# Mutating a nanobody against a DsrE family protein

The target is a DsrE family protein from Campylobacterales.

Target sequence: MSKSNLLIVWSNGDEEVANKFPLLYSSVILERQYWEKAHLILWGPSIKLAKKDKEIQKKLIEIQKTGVKMSACIVCVEDYKAIKELEKLNIKIKHTGELLTKALKSEKWAVMTI

Starting nanobody binder, numbered sequentially rather than by an antibody scheme: EVQLVESGGGLVQAGGSLRLSCAASGFTGEILRTTWYRQAPGKEREWVAAIYLNGFTRYADSVKGRFTISRDNSKNTVYLQMNSLKPEDTAVYYCNVWESDGDVLGEDYWGQGTQVTVSS

Computed backbone of the complex, before any changes:
Amino acid sequence: MSKSNLLIVWSNGDEEVANKFPLLYSSVILERQYWEKAHLILWGPSIKLAKKDKEIQKKLIEIQKTGVKMSACIVCVEDYKAIKELEKLNIKIKHTGELLTKALKSEKWAVMTI
Amino acid sequence: EVQLVESGGGLVQAGGSLRLSCAASGFTGEILRTTWYRQAPGKEREWVAAIYLNGFTRYADSVKGRFTISRDNSKNTVYLQMNSLKPEDTAVYYCNVWESDGDVLGEDYWGQGTQVTVSS
């Protein structure tokens, strides 16, 4: 049975990588019907981009409007002092380890890390 | 408390029309996708139509051109306009919601269903 849903773990803090891969892919995958559900997790240096980069912040909002669920690792958000910024972006700040583990063990969720 | 309430089902002759409603309440997050499913007696539940947060829609091949899914954000309600109904469309129709605040892997919300019966 093929997997219908995608979890994207976005960790890479390089702005060009973000714009050319995880954010671009996330922006189209539901509308193009590649996946039924999609969830983007910010985990690690990607959070610094979400905190500081205004153009990336706009893309994150637009990605959410397509129906992609969005969360961030609370440990990393606290380490980067980014709680307020991510809350303003409507990104759910939580412990993401359980979520990743459930997805990796799921028959319905594919997992991709960047 | 989250609630999804379907309405608008009923008995209609083949070739007729019905409009189903799915009224959502109690959600704290954004509704990312609302989906209509249906289940006929003795058959598996099947996907019918979906609308995403940005308004993009999808349809099963069996209903394309006959059914239209739409949303009224002011009423937090999703509609399924069903035209040119056939006896094969007879089923219980269910509304399903996936939203931004819940657990990713387990948390679809389902309505109670509304019966649609299409007589020949």
């Amino acid at each position: 049975m093929s997997k219908s849903n995608l979890l994207i773990v976005w960790s890479n803090g390089d702005e060009e990588v973000a714009n050319k891969f995880p954010l671009l892919y996330s922006s189209v995958i539901l509308e193009r019907q590649y996946w039924e559900k999609a969830h983007l997790i910010l985990w690690g240096p990607s959070i610094k981009l979400a905190k500081k980069d205004k153009e990336i912040q706009k893309k994150l909002i637009e990605i959410q409007k397509t129906g992609v669920k969005m969360s961030a690792c609370i440990v990393c958000v606290e380490d980067y002092k980014a709680i307020k910024e991510l809350e303003k972006l409507n990104i759910k700040i939580k412990h993401t380890g359980e979520l990743l583990t459930k997805a990796l063990k799921s028959e319905k969720w594919a997992v991709m890390t960047i | 408390e989250v609630q999804l309430v379907e309405s608008g089902g009923g008995l209609v002759q083949a070739g007729g029309s019905l409009r189903l409603s799915c009224a959502a309440s109690g959600f704290t997050g954004e509704i990312l996708r609302t989906t209509w499913y249906r289940q006929a007696p003795g058959k598996e539940r099947e996907w019918v139509a979906a609308i995403y947060l940005n308004g993009f829609t999808r349809y099963a091949d069996s209903v394309k051109g006959r059914f239209t899914i739409s949303r009224d954000n002011s009423k937090n309600t999703v509609y399924l306009q069903m035209n040119s109904l056939k006896p094969e469309d007879t089923a219980v129709y269910y509304c399903n919601v996936w939203e931004s605040d819940g657990d990713v892997l387990g948390e679809d919300y389902w309505g109670q269903g509304t019966q649609v019966t299409v007589s020949s």

Every structure and binding outcome here is a computer prediction, not a measurement.

## 1. N54D

What is the predicted effect of N54D on binding? Strongly negative. In the starting binder, Asn54 of CDR2 rests against the target's Lys65 and Thr66, and its backbone hydrogen-bonds to that of Lys65. Aspartate has a similar shape but adds a charge, which may be costly to bury against this helix. The mutant cannot be placed reliably on the target, so that explanation is tentative. The starting design remains the baseline.

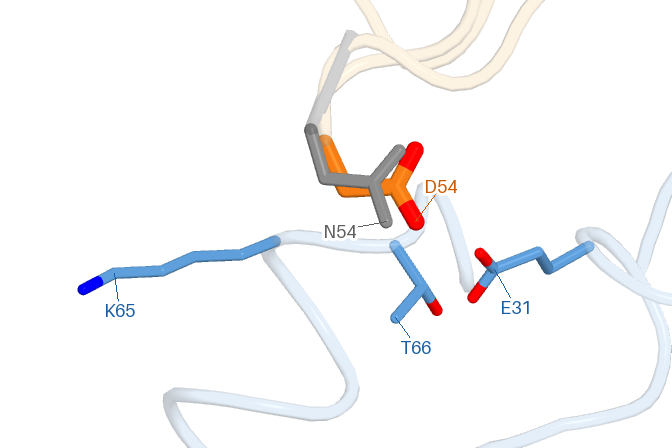
N54D overlaid on the earlier pose, with the old side chain in gray, the new one in orange, and target residues Glu31, Lys65 and Thr66 in blue. Each close-up shows one of several predicted models, with close polar atoms joined by dashes; the description keeps to bonds found in a majority of the models.

## 2. V104T

Would V104T strengthen the binder's grip? Yes, binding is predicted to improve. Val104 in CDR3 packs against the target's His39, Leu99 and Trp109. Threonine instead makes backbone hydrogen bonds to target His39 and Lys69, plus a side-chain bond to Lys69. Nearby, binder Asp101 trades its salt bridge with target Lys92 for a backbone bond to Lys69, and binder Asp103 gains contacts with target Lys92 and Lys94. A small polar residue seems to suit these strands. V104T joins the baseline.

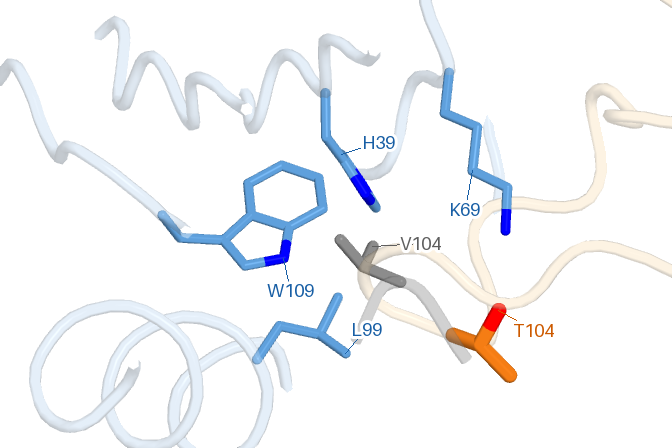
V104T beside target residues His39, Lys69, Leu99 and Trp109.

## 3. Y52F + E99D

Is Y52F + E99D favourable or unfavourable for binding? Favourable, by prediction. Tyr52 in CDR2 only grazes the target, whereas phenylalanine, lacking the hydroxyl, settles against target Thr66. In CDR3, shortening Glu99 to aspartate turns a marginal contact with target Lys69 into a salt bridge, although binder Thr104 loses its backbone bond to that lysine. Either mutation could account for the gain, and both are carried forward.

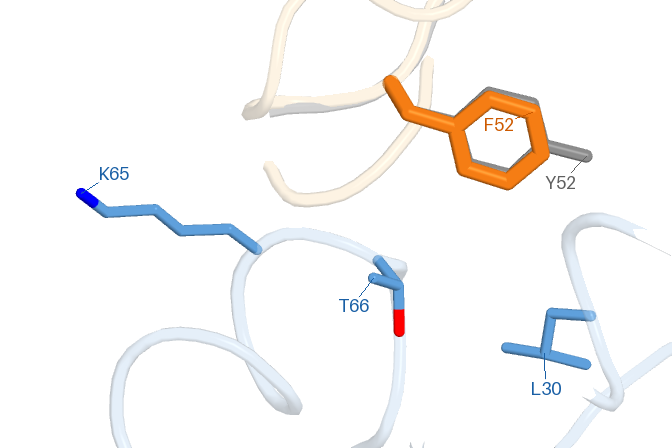
Y52F with target residues Leu30, Lys65 and Thr66.

## 4. G102R

What does G102R do to predicted binding? It weakens it greatly. Gly102 in CDR3 lies close to the target's strands, brushing Lys69, Lys92 and Lys94 among others. Arginine makes a backbone hydrogen bond to Lys69, but the binder loses Asp99's salt bridge to that lysine and Thr104's backbone bond to target His39. A long, positive side chain probably fits poorly among these lysines and shifts the loop. The baseline keeps glycine.

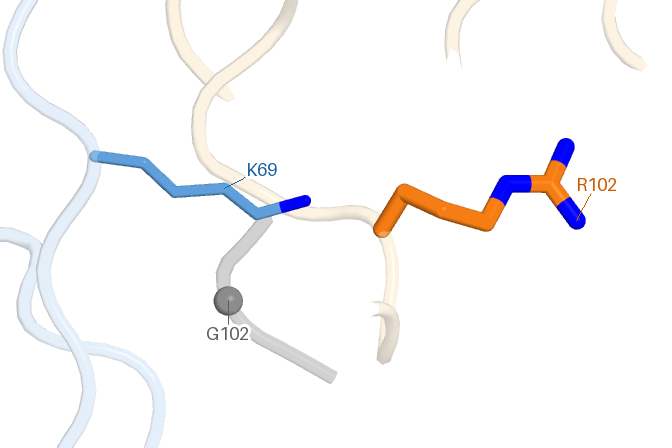
G102R near target Lys69, with the earlier binder overlaid on the new pose.

## 5. D101Q

Would D101Q tighten the hold on the target? No, the modelled grip weakens. This CDR3 position keeps its backbone hydrogen bond to target Lys69, and the losses come further along the loop: Asp103's salt bridge with target Lys94 and Thr104's backbone bond to target His39. Aspartate may help position the loop on this lysine-rich surface, and it stays in the baseline.

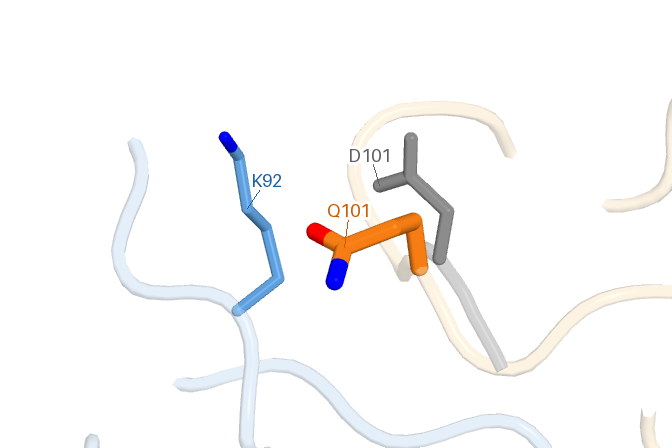
D101Q shown with target Lys92.

## 6. L53G

Does L53G favour or disfavour binding? It is predicted to be unfavourable. Leu53 in CDR2 both packs against target Lys65 and shares a backbone hydrogen bond with it. Glycine preserves the bond but has no side chain to pack. In CDR3, Asp99 gains a hydrogen bond to target Lys69 while Thr104 loses one. Lost packing and added flexibility are plausible costs, and leucine is retained.

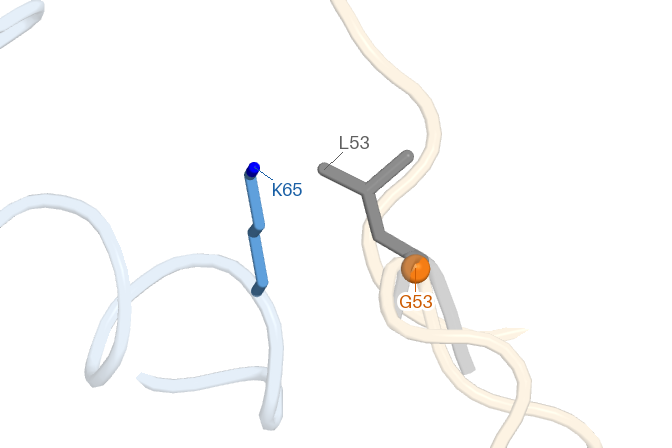
L53G next to target Lys65.

## 7. F52I + D99S

What is the computed effect of F52I + D99S? Negative. Binder Ile52 reaches target Leu30 and Glu31 as well as Thr66, but Ser99 cannot replace aspartate's salt bridge with target Lys69. Elsewhere in CDR2, Leu53 loses its backbone bond to target Lys65, and Asn54 its packing there. The lost charge pair, a shifted CDR2 or both could be responsible. Neither mutation is kept.

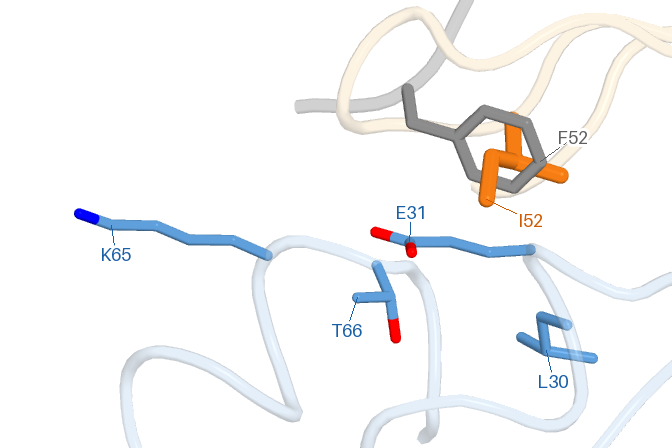
F52I among target residues Leu30, Glu31, Lys65 and Thr66.

## 8. G102Y + L105I

Would G102Y + L105I strengthen binding? No, it is predicted to become much weaker. Leu105 in CDR3 nestles against the target's Leu7, Lys102, Ala103 and Trp109. Isoleucine here keeps the last two and adds target Leu99. Binder Tyr102 gains a backbone bond to target Lys69, while binder Asp99 and Asp101 lose their bonds to it. The bulky ring may displace the loop, but this design cannot separate the two mutations. The baseline stands.

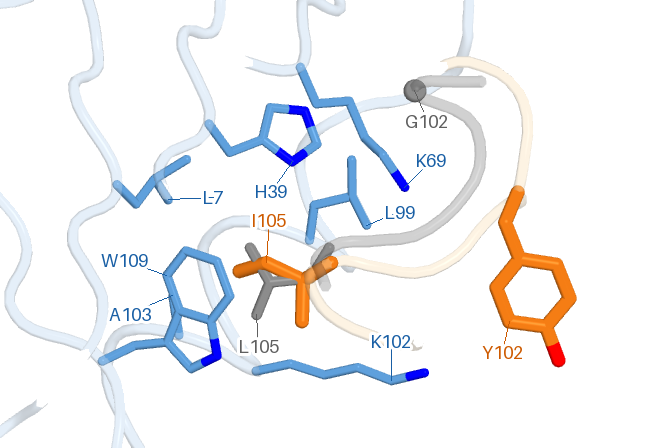
G102Y + L105I with target residues including Leu7, Lys69, Leu99 and Trp109.

## 9. L105Q

Is L105Q favourable or unfavourable? Strongly unfavourable for predicted binding. Glutamine still touches the target's Lys102 and Trp109, but gives up leucine's packing with Leu7 and Ala103 and its backbone bond to His39. Binder Asp99 also loses its salt bridge. A polar amide is probably a poor match for this largely hydrophobic patch, and Leu105 stays.

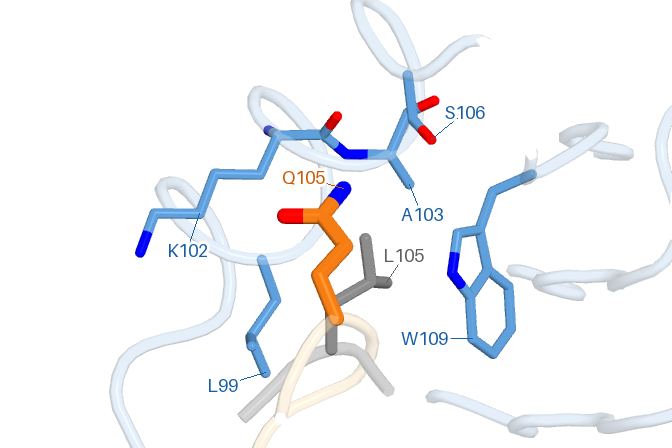
L105Q near target Leu99, Lys102, Ala103, Ser106 and Trp109, with the earlier binder overlaid on the new pose.

## 10. R33Y + L105V

How does R33Y + L105V affect binding? The predicted effect is strongly negative. Arg33 in CDR1 hydrogen-bonds to the backbone of target Glu36, a bond that a rigid tyrosine may not reproduce. Valine has less reach than Leu105 toward the hydrophobic patch. No dependable bound arrangement emerges, so the new contacts and each mutation's share of the loss are unknown. Both are dropped.

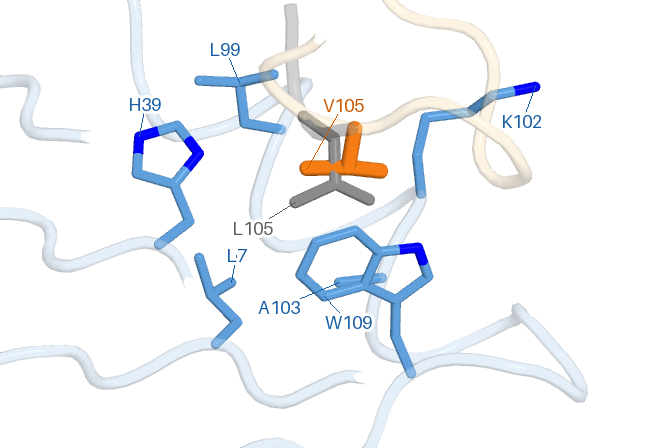
L105V with target residues including Leu7, His39, Ala103 and Trp109.

## 11. G29S

Would G29S give the binder a firmer grip? Yes, computed binding strengthens. Neither glycine nor serine at this CDR1 position makes a lasting contact with the target, and binder Leu53 even loses its backbone bond to target Lys65. The contacts do not explain the gain. Serine might restrain a flexible loop, though that is conjecture. G29S enters the baseline alongside Y52F, E99D and V104T.

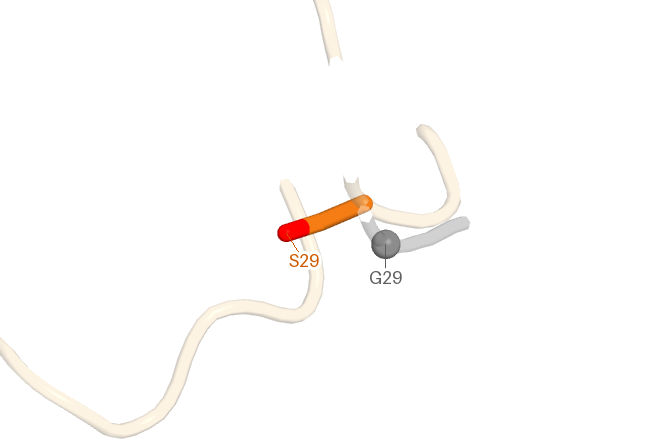
G29S, with no target residue near enough to be drawn.

## 12. F56Y + G102N

Does F56Y + G102N work for or against binding? Heavily against, in the prediction. Tyr56 in CDR2 lies against target Glu31 just as phenylalanine does. Binder Asn102 packs against target Lys69, Met70 and Lys92 and hydrogen-bonds to the backbones of Met70 and Asn90. However, the salt bridges from binder Asp99 and Asp103 both disappear, which may outweigh the new contacts. A cost from F56Y cannot be excluded, and the baseline is unchanged.

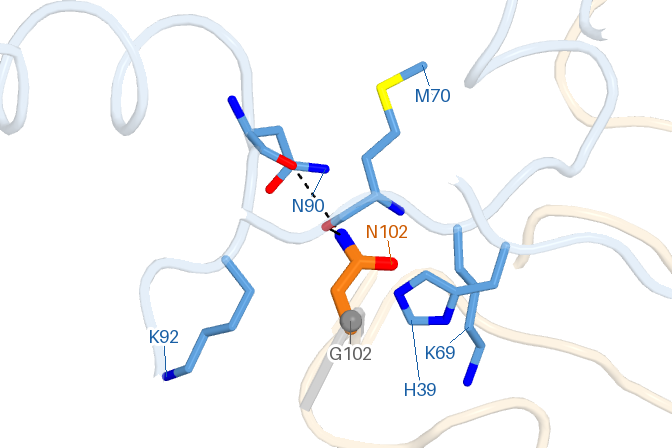
G102N amid target residues His39, Lys69, Met70, Asn90 and Lys92.

## 13. R33N + D101E

What effect is R33N + D101E expected to have on binding? A large negative one. Asparagine may be too short to make binder Arg33's bond to target Glu36. Glutamate keeps the charge of binder Asp101 but adds length where the loop meets target Lys69. The mutant's placement is too uncertain to test either idea, and neither mutation is adopted.

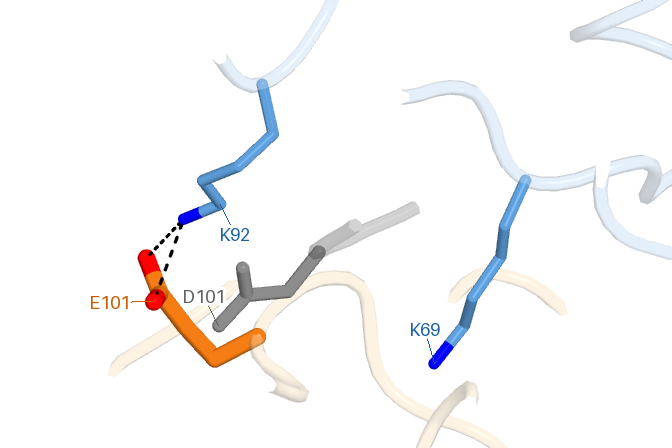
D101E with target residues Lys69 and Lys92.

## 14. L105V

Would L105V on its own strengthen the grip? No, the predicted grip is far weaker. Valine retains the backbone bond to target His39 and the packing against Trp109, but no longer reaches target Leu7, Lys102 or Ala103. It appears too short for the patch. This mutation could therefore account for the loss in design 10, leaving the effect of R33Y unresolved. Leucine remains.

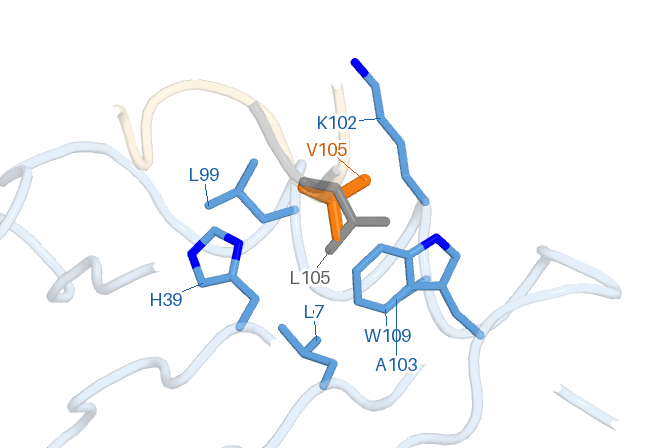
L105V facing target residues Leu7, His39, Leu99, Lys102, Ala103 and Trp109.

## 15. L105Y

Is L105Y favourable or unfavourable for binding? Very unfavourable, as modelled. Tyrosine packs against the target's Leu99, Lys102, Ala103 and Trp109 but misses Leu7. Both it and binder Thr104 lack the baseline's backbone bonds to target His39. The larger ring may push the loop away from that strand, so extra bulk seems no substitute for fit. The baseline is kept.

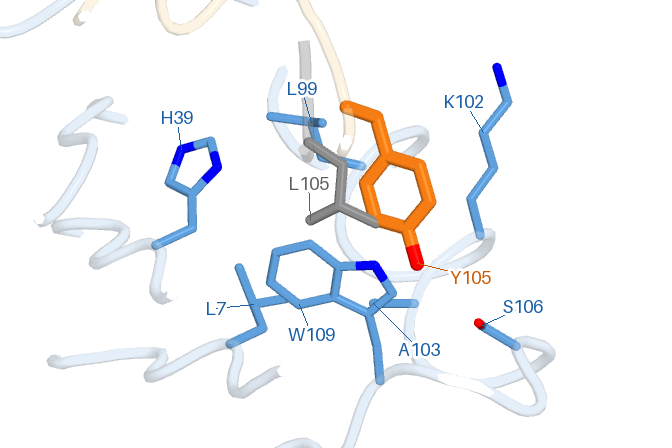
L105Y with target residues including Leu7, His39, Leu99 and Trp109.

## 16. G102E + G106L

What is the effect of G102E + G106L on predicted binding? Strongly negative. Both CDR3 glycines lie close to the target, and Gly106 makes a backbone hydrogen bond to target Lys37. Glutamate's charge should complement the nearby target lysines, yet either new side chain could crowd the interface or distort the loop. With no trustworthy structure for the mutant complex, the cause stays open. Both glycines are retained.

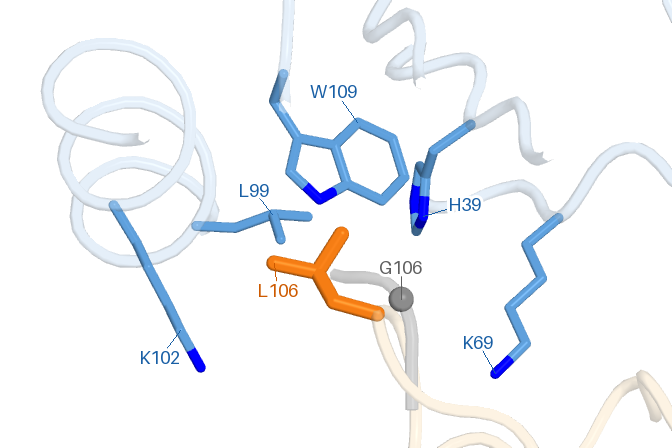
G106L with target residues His39, Lys69, Leu99, Lys102 and Trp109.

## 17. L105I

Would L105I alone improve the hold on the target? No, computed binding falls sharply. Isoleucine keeps all of leucine's packing partners and its backbone bond, and adds packing against target His39 and Leu99. These contacts offer no explanation for the loss. Branching nearer the backbone may strain the fit, a reminder that touching more residues need not mean fitting better. The baseline keeps Leu105.

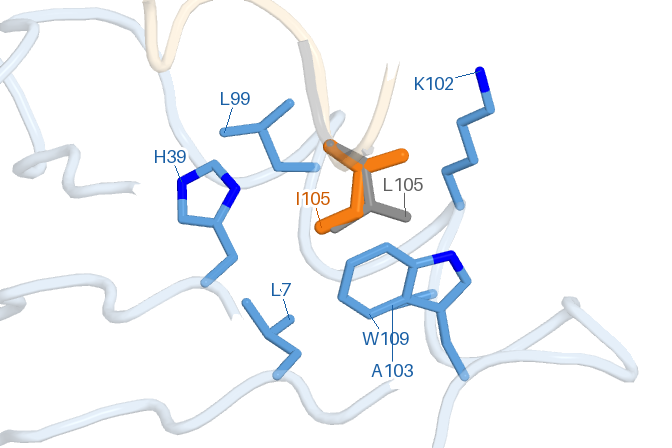
L105I beside target residues Leu7, His39, Leu99, Lys102, Ala103 and Trp109.

## 18. T104P

Does T104P favour or disfavour binding? It is predicted to be highly unfavourable. Proline packs against the target's His39 and Leu99 but loses threonine's backbone bond to His39. Binder Asp103 also loses its packing with target Lys92 and its backbone bond to Lys94. Proline has no backbone NH and restricts the chain's shape, either of which could upset these bonds. Threonine stays.

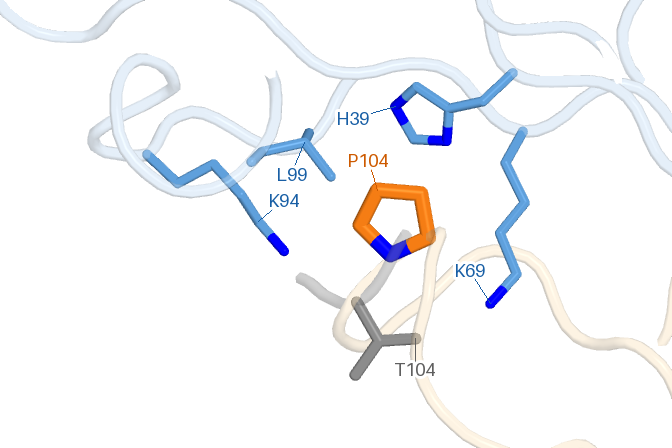
T104P with target residues His39, Lys69, Lys94 and Leu99.

## What this target wants from a binder

The best design carries G29S + Y52F + E99D + V104T. It has a confidently modelled interface and is predicted to bind far better than the starting nanobody.

Final sequence: EVQLVESGGGLVQAGGSLRLSCAASGFTSEILRTTWYRQAPGKEREWVAAIFLNGFTRYADSVKGRFTISRDNSKNTVYLQMNSLKPEDTAVYYCNVWDSDGDTLGEDYWGQGTQVTVSS

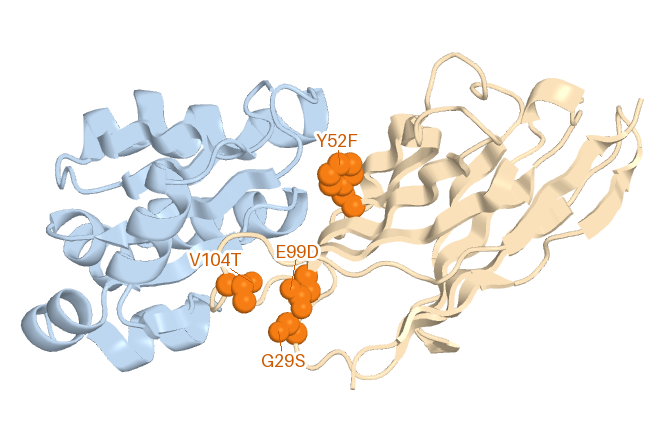
The final complex, with the target in pale blue, the binder in pale orange and the side chains changed by G29S + Y52F + E99D + V104T as orange spheres.

The predictions favour a CDR3 that hydrogen-bonds through its backbone to the target's strands and meets their lysines with short acidic side chains. Binder Asp99, Asp103 and Asp108 pair with target Lys69, Lys94 and Lys37, respectively, while binder Trp98, never mutated, packs against target Lys37, Gly67 and Lys69. Aspartate is preferred to glutamine at binder position 101, and threonine to valine or proline at 104. The hydrophobic patch around target Leu7, Ala103 and Trp109 favours leucine at 105.

In CDR2, the preferred design sets hydrophobic Phe52, Leu53 and Phe56 against target Thr66, Lys65 and Glu31, with a neutral Asn54 among them. In CDR1, it keeps Arg33's bond to the target backbone and benefits from Ser29 for reasons that remain unclear.

The predictions argue against aspartate at binder position 54, glycine at 53, proline at 104, and shorter, polar, aromatic or differently branched residues at 105. They also favour leaving Gly102 alone: every design that replaces it fares far worse, although only arginine is tried by itself. Above all, they discourage adding contacts at the expense of CDR3's backbone bonds and salt bridges.